The target was a MerR family transcriptional regulator from the Terrabacteria group, possibly just one domain of it: MGLFNKGEDVPRYVISVAARLVGTTPHKLRAYERAGLISPARTEGNIRLYSDRDIQRLRRINALTQRGVNLAGVKLILEMEEKRGGR

The starting binder was a nanobody, numbered here sequentially rather than by an antibody scheme: QVQLVESGGGLVQAGGSLRLSCAASGITLRFHTLAWYRQDPGKQRALVARIDSGGSAEYDDSVKGRFTISRDNAKNTVHLQMNSLKPEDTAVYYCNAEGQWTGRQYWGQGTQVTVSS

Structure prediction before any mutation:
């Protein structure tokens, strides 16, 4: 096991590449961040870097928005899924 | 209100086995990456084993072939089967859950594992 395969959490993608991988625009990725749905790493030059795990999260977020769910609703859906069995 | 509660630790002779269990309340482990960490006195916690929501597991090299991490989403538990224990495995073991979508982490209080020679 390399670095305990922290590789899925390693920051890799600048916003333009991340947007392409997700199938959306950099504008929407920034909006998701402002809404508290994603928190990418930053370089010392304050450039956003997204990890593979961030991409997975963003794909889920983007799919919900494409179905017409607003960002507050997306946040609630994701939180409820993680807590559903805990009541 | 989220709680992770470890159990199954204790004193065991070298070569023996222990099964650690971690039960969660307040979250659904199905949507979490689960892990066991160990902490030695004066050191930071170190990853021992990790299992993602899809069931793919990864292990520290020192425990491969001896330890097995597993999840039981129906019972909302994660386990660490520890076989062929060595004195070097002595540590406090912590359960960890990280939300697949939110990235929020939760930790148990730890359970002591002591392996005597």
């Amino acid at each position: 096991m390399g670095l305990f395969n922290k590789g899925e959490d390693v920051p890799r993608y600048v916003i333009s590449v991340a947007a392409r991988l997700v199938g959306t625009t950099p504008h929407k990725l920034r909006a998701y961040e402002r809404a508290g749905l994603i928190s990418p790493a930053r370089t010392e030059g304050n450039i956003r870097l997204y990890s593979d795990r961030d991409i997975q999260r963003l794909r889920r977020i983007n799919a919900l928005t494409q179905r017409g769910v607003n960002l507050a609703g997306v946040k609630l859906i994701l939180e409820m899924e993680e807590k559903r069995g805990g009541r | 209100q989220v709680q992770l509660v470890e159990s199954g630790g204790g004193l065991v002779q070298a070569g023996g086995s222990l099964r650690l269990s971690c039960a969660a309340s307040g979250i659904t482990l199905r949507f979490h990456t689960l892990a066991w960490y160990r902490q030695d006195p004066g050191k930071q916690r170190a990853l021992v084993a990790r299992i993602d929501s899809g069931g793919s597991a990864e292990y520290d090299d020192s425990v491969k072939g001896r330890f097995t991490i597993s999840r039981d989403n129906a019972k909302n538990t994660v386990h660490l089967q520890m076989n062929s224990l060595k004195p070097e495995d002595t540590a406090v073991y912590y359960c960890n859950a990280e939300g697949q979508w939110t990235g929020r982490q939760y930790w148990g209080q730890g359970t002591q594992v002591t392996v005597s020679s």

The site spanned the target's N-terminal stretch, a helical patch bearing Arg53, Arg57 and Arg60, and the glutamate-rich end of the C-terminal helix around Glu82. None of these binders was made or tested, so all structures and outcomes are predictions. Each candidate was built from the best design so far and compared with it.

The first candidate, D52N, changed a CDR2 aspartate that had no stable contact with the target. It outperformed the starting design in silico and was carried forward. Asn52 only grazed the target's Glu8, so the benefit probably came from removing a negative charge near an acidic residue.

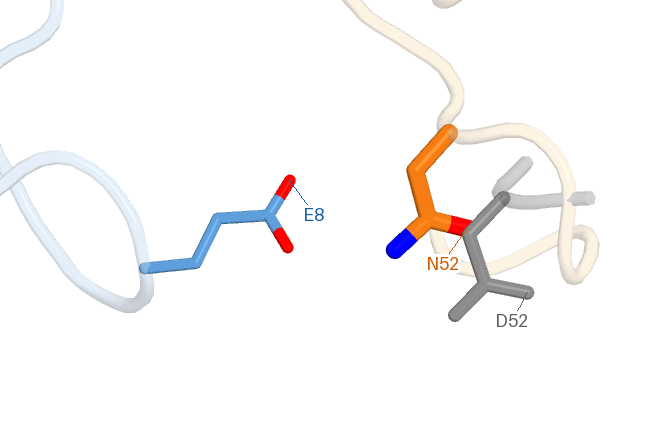
D52N beside the target's Glu8, with the old side chain in gray, the new one in orange and the target in blue. In every panel, a dashed line is a polar contact in that particular model; the text follows the consensus of the predictions, so the two can differ.

G26D/I27W/E58W altered three lightly engaged positions. In CDR1, Gly26 brushed the target's Lys83 and Ile27 brushed Glu82 and Lys83, while Glu58 in CDR2 just reached Phe4 and Lys6. The predicted loss was large, and the mutations were dropped. The nanobody could no longer be placed reliably on the target. The bulky tryptophans may have been hard to fit, but no single mutation could be blamed.

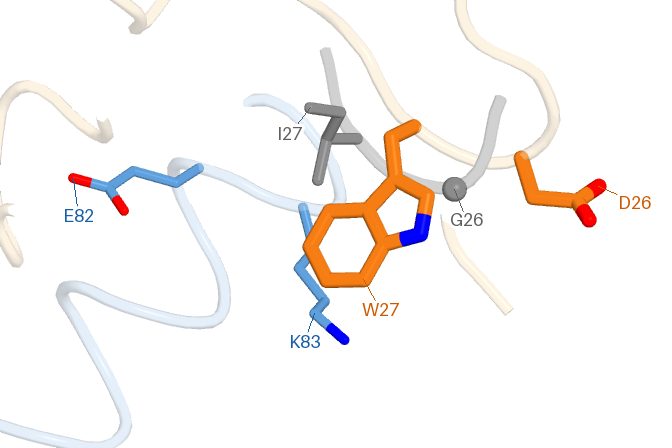
I27W and G26D laid onto the earlier design's pose, with the target's Glu82 and Lys83.

N52M returned to the CDR2 asparagine at the edge of the target's Glu8. Predicted affinity was essentially unchanged, and Asn52 stayed. Methionine lay more fully against Glu8 to no advantage, which suggested that shedding the charge mattered more than which neutral residue replaced it.

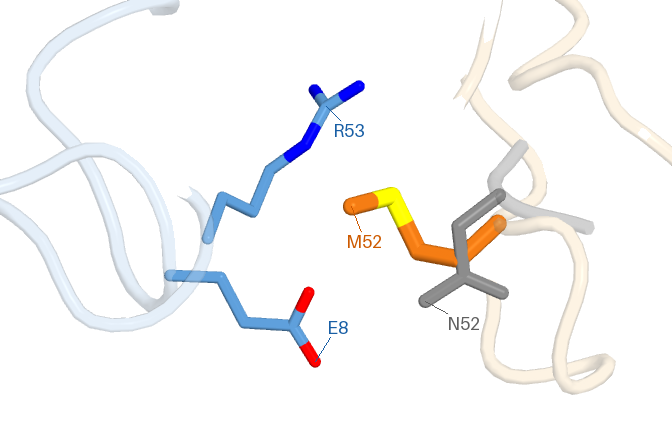
N52M with the target's Glu8 and Arg53.

In CDR1, F31L replaced a phenylalanine resting on the target's Glu81, Glu82 and Gly85. Predicted affinity was higher, making this the best design so far. Leucine kept the same partners. Nearby, the binder's Arg30 gained a hydrogen bond to the Gly85 backbone, while its Thr28 lost a backbone bond to Glu82. A smaller hydrophobic side chain may have let the loop settle better around the helix end.

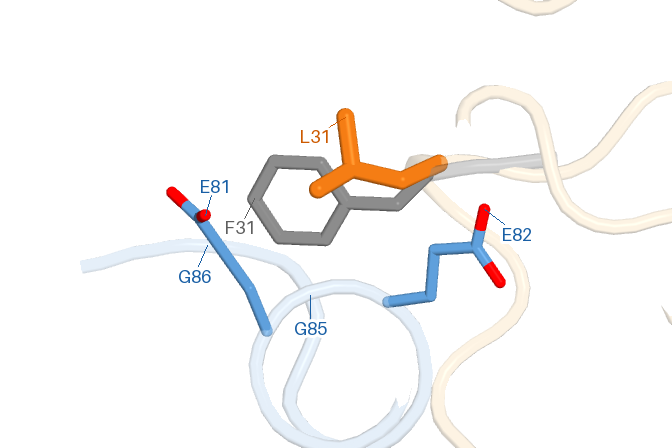
F31L with the target's Glu81, Glu82, Gly85 and Gly86.

W101Y exchanged one aromatic for another in CDR3. The tryptophan lay across the target's Gln56, Arg57, Arg60, Leu78 and Glu82, and its backbone hydrogen-bonded to Glu82. The candidate underperformed in silico and was set aside. Tyrosine kept the backbone bond but no longer reached Gln56 or Arg57, and the binder's Gly99 lost its bond to Arg57. The broader tryptophan ring was probably better at spanning the arginine patch and the C-terminal helix.

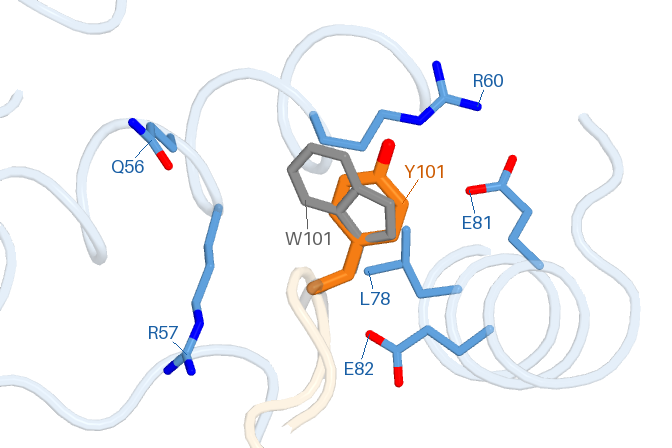
W101Y among the target's Gln56, Arg57, Arg60, Leu78, Glu81 and Glu82.

Next came I27T/T28S/Y59L. In CDR1, Ile27 leaned on the target's Lys83, and Thr28 touched Gly85 and made a backbone-to-backbone hydrogen bond with Lys83. Tyr59 in CDR2 skimmed Phe4. The result was a predicted gain, and all three mutations were kept. Ser28 retained the backbone bond, but Thr27 only brushed Glu82 and Lys83, and Leu59 had no lasting contact. These sparser contacts did not explain the gain, which belonged to the set as a whole.

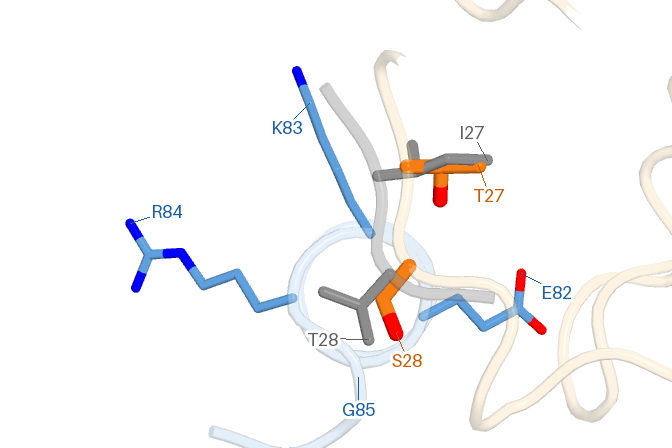
T28S and I27T with the target's Glu82, Lys83, Arg84 and Gly85.

T27I/A57T/T102I reached into all three CDRs. Thr27 was in faint contact with the target's Glu82 and Lys83, and Ala57 had no regular partner. Thr102 sat against Leu78, Glu79 and Glu82, hydrogen-bonding to Glu82 through both backbone and side chain. The candidate performed about the same in silico and was not adopted. Ile27 rested on Lys83, Thr57 stayed unengaged, and Ile102 met Lys75, Leu78 and Glu79 while keeping its backbone bond. New contacts, including bonds from the binder's Trp101 to Arg57 and Glu81, may have offset the lost hydroxyl.

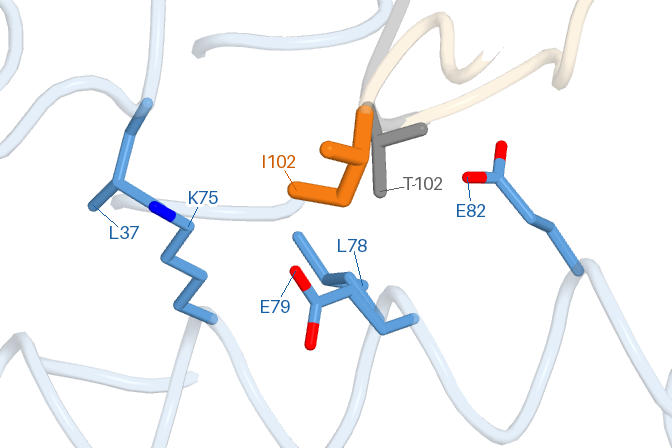
T102I with the target's Leu37, Lys75, Leu78, Glu79 and Glu82.

L31G removed the CDR1 side chain that covered the target's Glu81, Glu82 and Gly85. Predicted affinity was far lower, so Leu31 remained. Glycine barely reached Gly85, the binder's Arg30 lost its bond there, and the backbones of Gln100 and Trp101 in CDR3 let go of Glu82. New polar contacts from the binder's Arg104 and Tyr106 did not compensate. Some bulk at position 31 seemed necessary to keep both loops seated.

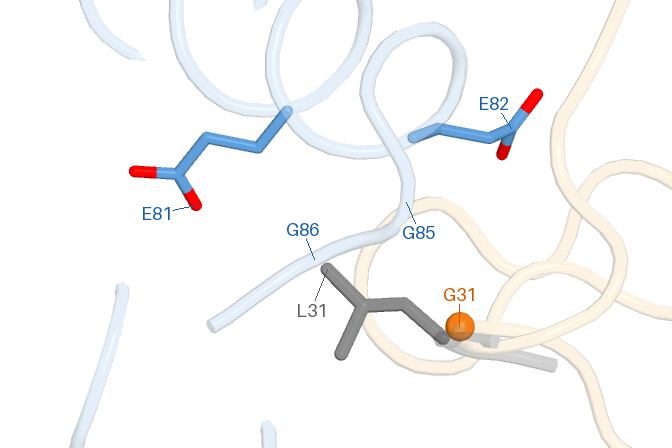
L31G with the target's Glu81, Glu82, Gly85 and Gly86.

R50W replaced a CDR2 arginine that formed a salt bridge with the target's Asp9, hydrogen-bonded to the Lys6 backbone and lay near the like-charged Arg53. This candidate outperformed in silico and became the best design so far. Trp50 spread over Phe4, Lys6 and Glu8. The binder's Leu47 also picked up Asn5 and Lys6, and its Glu98 gained a salt bridge to Lys6. Nonpolar contact and relief from charge repulsion apparently outweighed the lost polar bonds.

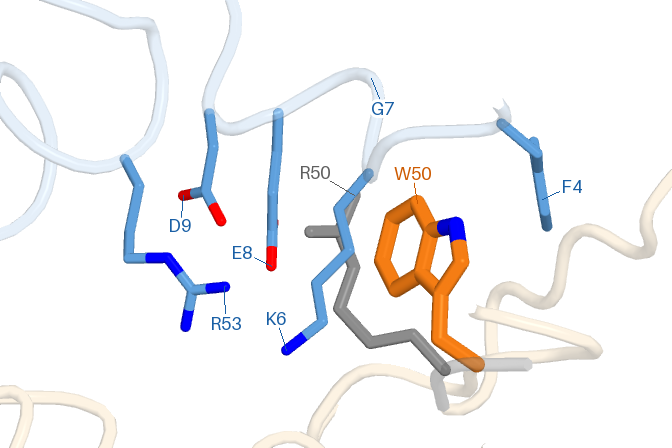
R50W with the target's Phe4, Lys6, Gly7, Glu8, Asp9 and Arg53.

At the base of CDR3, N96K changed an asparagine that just touched the target's Lys6. A large predicted loss followed, and the mutation was discarded. Lys96 found no stable partner, and Lys6 traded its contacts with the binder's Leu47 and Trp50 for a salt bridge with Glu58. The added positive charge plausibly pushed the target's lysine out of place.

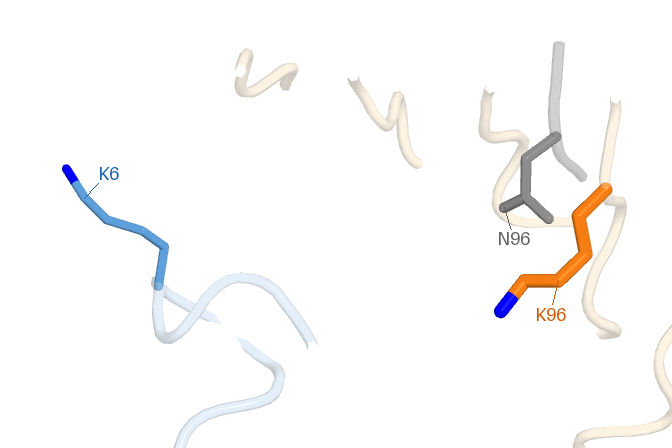
N96K beside the target's Lys6.

E98Y put an aromatic ring in place of the CDR3 glutamate that formed salt bridges with the target's Lys6, Arg53 and Arg57 while sitting near Asp9. It underperformed by a wide margin in silico, and Glu98 stayed. No dependable binding pose emerged. Tyrosine could not have supplied the negative charge that suited this basic cluster, and its size may have added to the trouble.

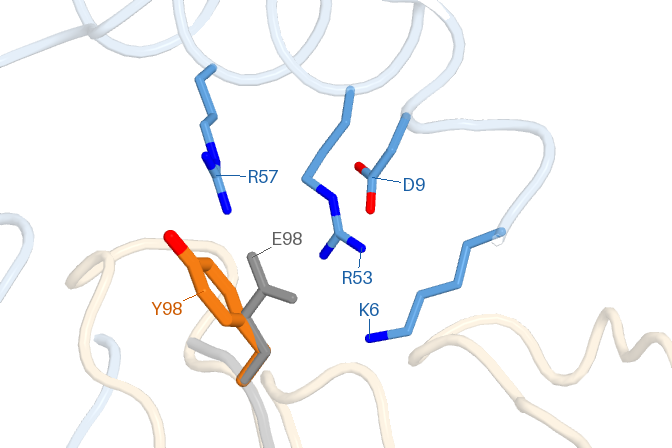
E98Y laid onto the earlier design's pose, with the target's Lys6, Asp9, Arg53 and Arg57.

T27I, now on its own, restored the original CDR1 residue where threonine grazed the target's Glu82 and Lys83. There was no clear predicted gain or loss, and Thr27 was retained. Isoleucine settled against Lys83 again, and the binder's Glu58 gained a bond to the target's Gly7 backbone. Either side chain seemed acceptable, which cast doubt on I27T as the source of the earlier triple mutant's gain.

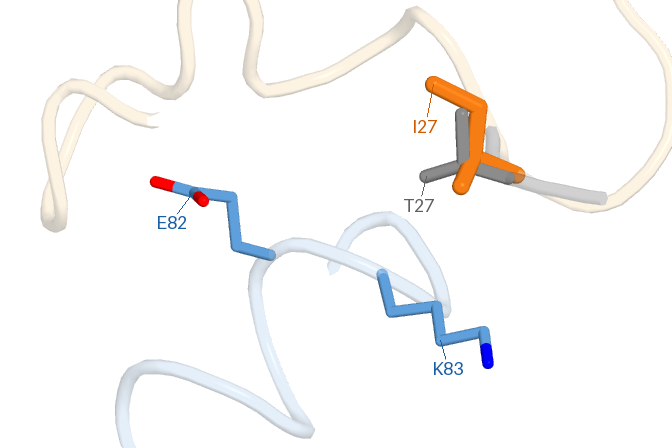
T27I with the target's Glu82 and Lys83.

Q100M changed a CDR3 glutamine that hydrogen-bonded through its backbone to the target's Arg57 and Glu82. Predicted affinity fell sharply, so the glutamine was kept. Methionine preserved those bonds, and the binder's Arg104 even gained a salt bridge with Glu79. The contacts offered no explanation for the loss.

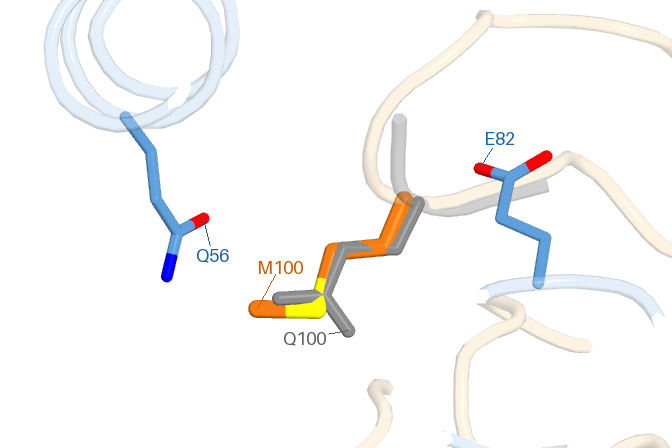
Q100M with the target's Gln56 and Glu82.

Further along CDR3, T102K replaced the threonine that nestled against the target's Glu79 and Glu82 and hydrogen-bonded to the latter. The predicted loss was large, and Thr102 stayed. Despite the acidic surroundings, lysine made only glancing contact with Arg57 and Glu82. The binder's Glu98 and Gly99 lost their hold on Arg57, and its Leu31 came away from Glu82. The long, charged side chain probably did not fit a spot that had accepted compact threonine and isoleucine.

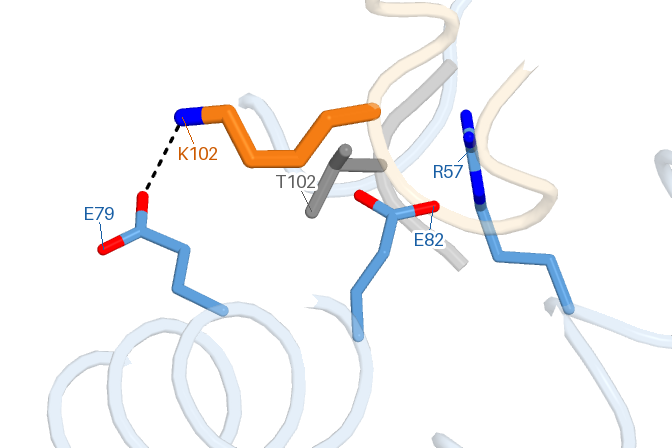
T102K with the target's Arg57, Glu79 and Glu82.

S28E lengthened a CDR1 residue whose backbone bonded to that of the target's Lys83. Predicted affinity held about level, and the mutation was not taken up. Glutamate kept the bond and added contact with Lys83, Arg84 and Gly85. Threonine, serine and glutamate had all supported this backbone pairing, so the side chain appeared to be secondary.

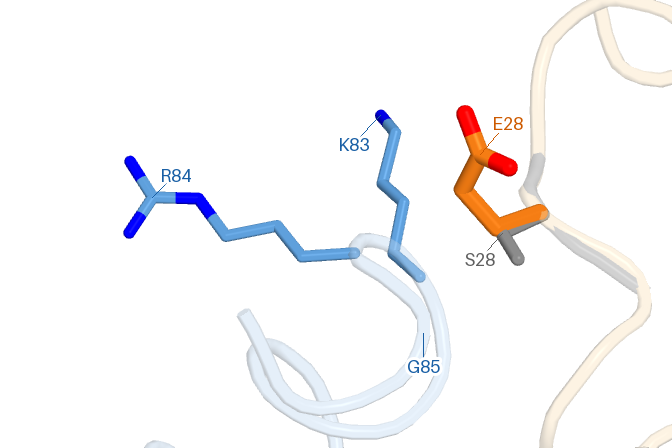
S28E with the target's Lys83, Arg84 and Gly85.

G99T added a side chain to the CDR3 glycine whose backbone hydrogen-bonded to the target's Arg57. The candidate underperformed heavily in silico and was dropped. Its position on the target could not be modelled with confidence. Glycine allows tight approaches and backbone angles that branched threonine resists, and the loop may have depended on either.

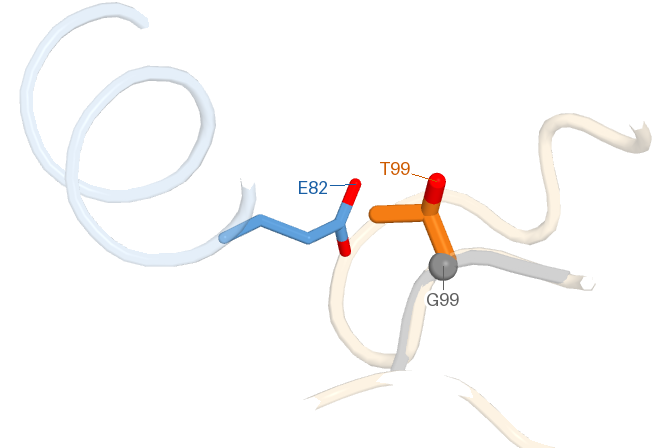
G99T laid onto the earlier design's pose, with the target's Glu82.

E98Q swapped acid for amide at the CDR3 position paired with the target's Lys6, Arg53 and Arg57. Predicted affinity was much lower, leaving Glu98 in place. Glutamine only skimmed Leu3, Asp9 and Arg53, and the binder's Leu47 and Trp50 lost contact with Phe4. Because glutamine is nearly the same size as glutamate, this pointed to charge more directly than the tyrosine had.

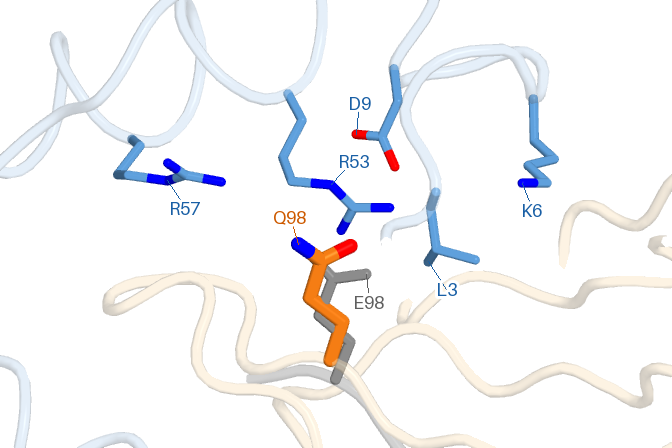
E98Q with the target's Leu3, Lys6, Asp9, Arg53 and Arg57.

W50P/L59Y/T102I combined changes in CDR2 and CDR3. Trp50 covered the target's Phe4, Lys6 and Glu8, Leu59 brushed Phe4, and Thr102 touched Glu79 and bonded to Glu82. The candidate roughly matched the best design so far in silico and did not replace it. Pro50 still met Phe4 and Lys6, Tyr59 stayed peripheral, and Ile102 traded the side-chain hydrogen bond for contact with Leu78. Position 50 may have needed an uncharged packing surface more than tryptophan itself, although opposing effects could have cancelled.

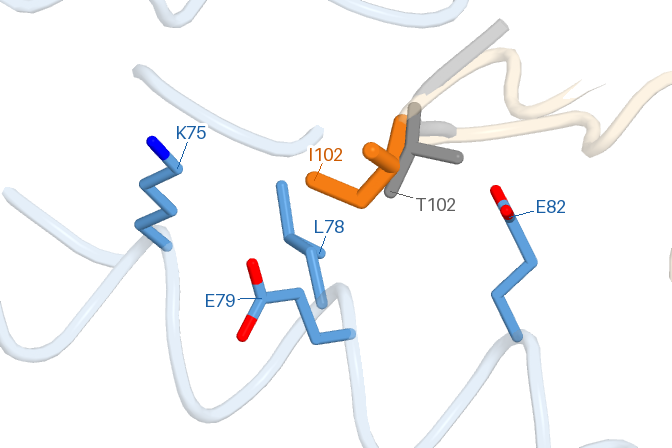
T102I with the target's Lys75, Leu78, Glu79 and Glu82.

G26D, tried alone, changed the CDR1 glycine on the fringe of the target's Lys83. Predicted affinity hardly moved, and Gly26 was kept. Aspartate made the same faint contact, while the binder's Glu98 lost its salt bridge to Arg53. This tolerance suggested that the loss with G26D/I27W/E58W involved one or both tryptophans, though the design had changed in between.

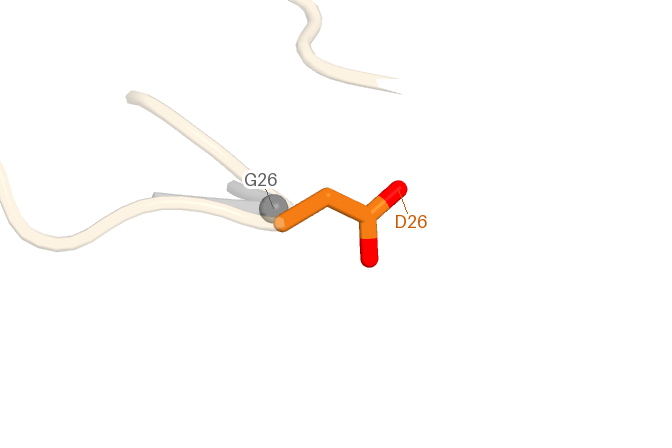
G26D, with no target residue close enough to be drawn.

The best design overall carried I27T/T28S/F31L/R50W/D52N/Y59L. It far outperformed the starting nanobody in silico, and its interface was predicted with confidence.

Its sequence was: QVQLVESGGGLVQAGGSLRLSCAASGTSLRLHTLAWYRQDPGKQRALVAWINSGGSAELDDSVKGRFTISRDNAKNTVHLQMNSLKPEDTAVYYCNAEGQWTGRQYWGQGTQVTVSS

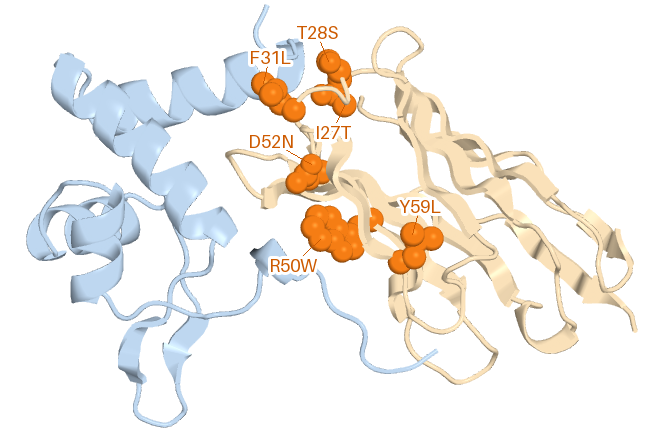
The whole final complex, with the target in pale blue, the binder in pale orange and the side chains that differ from the start as orange spheres.

Against this target, the predictions favored an intact CDR3 core. They called for a negative charge at binder position 98 to meet the target's Lys6, Arg53 and Arg57, glycine at 99, glutamine at 100, and a broad tryptophan at 101 reaching from the arginine patch to Leu78. Position 102 suited a compact, branched residue: threonine, or isoleucine in the combinations tried. Backbone hydrogen bonds tied this stretch to the target's Arg57 and Glu82.

Around that core, the predictions favored a medium-sized hydrophobic residue at binder position 31 against the helix end, an uncharged packing side chain at 50 against the target's Phe4 and Lys6, and a neutral residue at 52 near Glu8. Binder positions 26 to 28 tolerated several substitutions. The changes to avoid were neutralizing Glu98, putting lysine at 96 or 102, threonine at 99 or methionine at 100, shrinking Trp101, stripping the side chain from 31, and adding tryptophans at 27 and 58 together.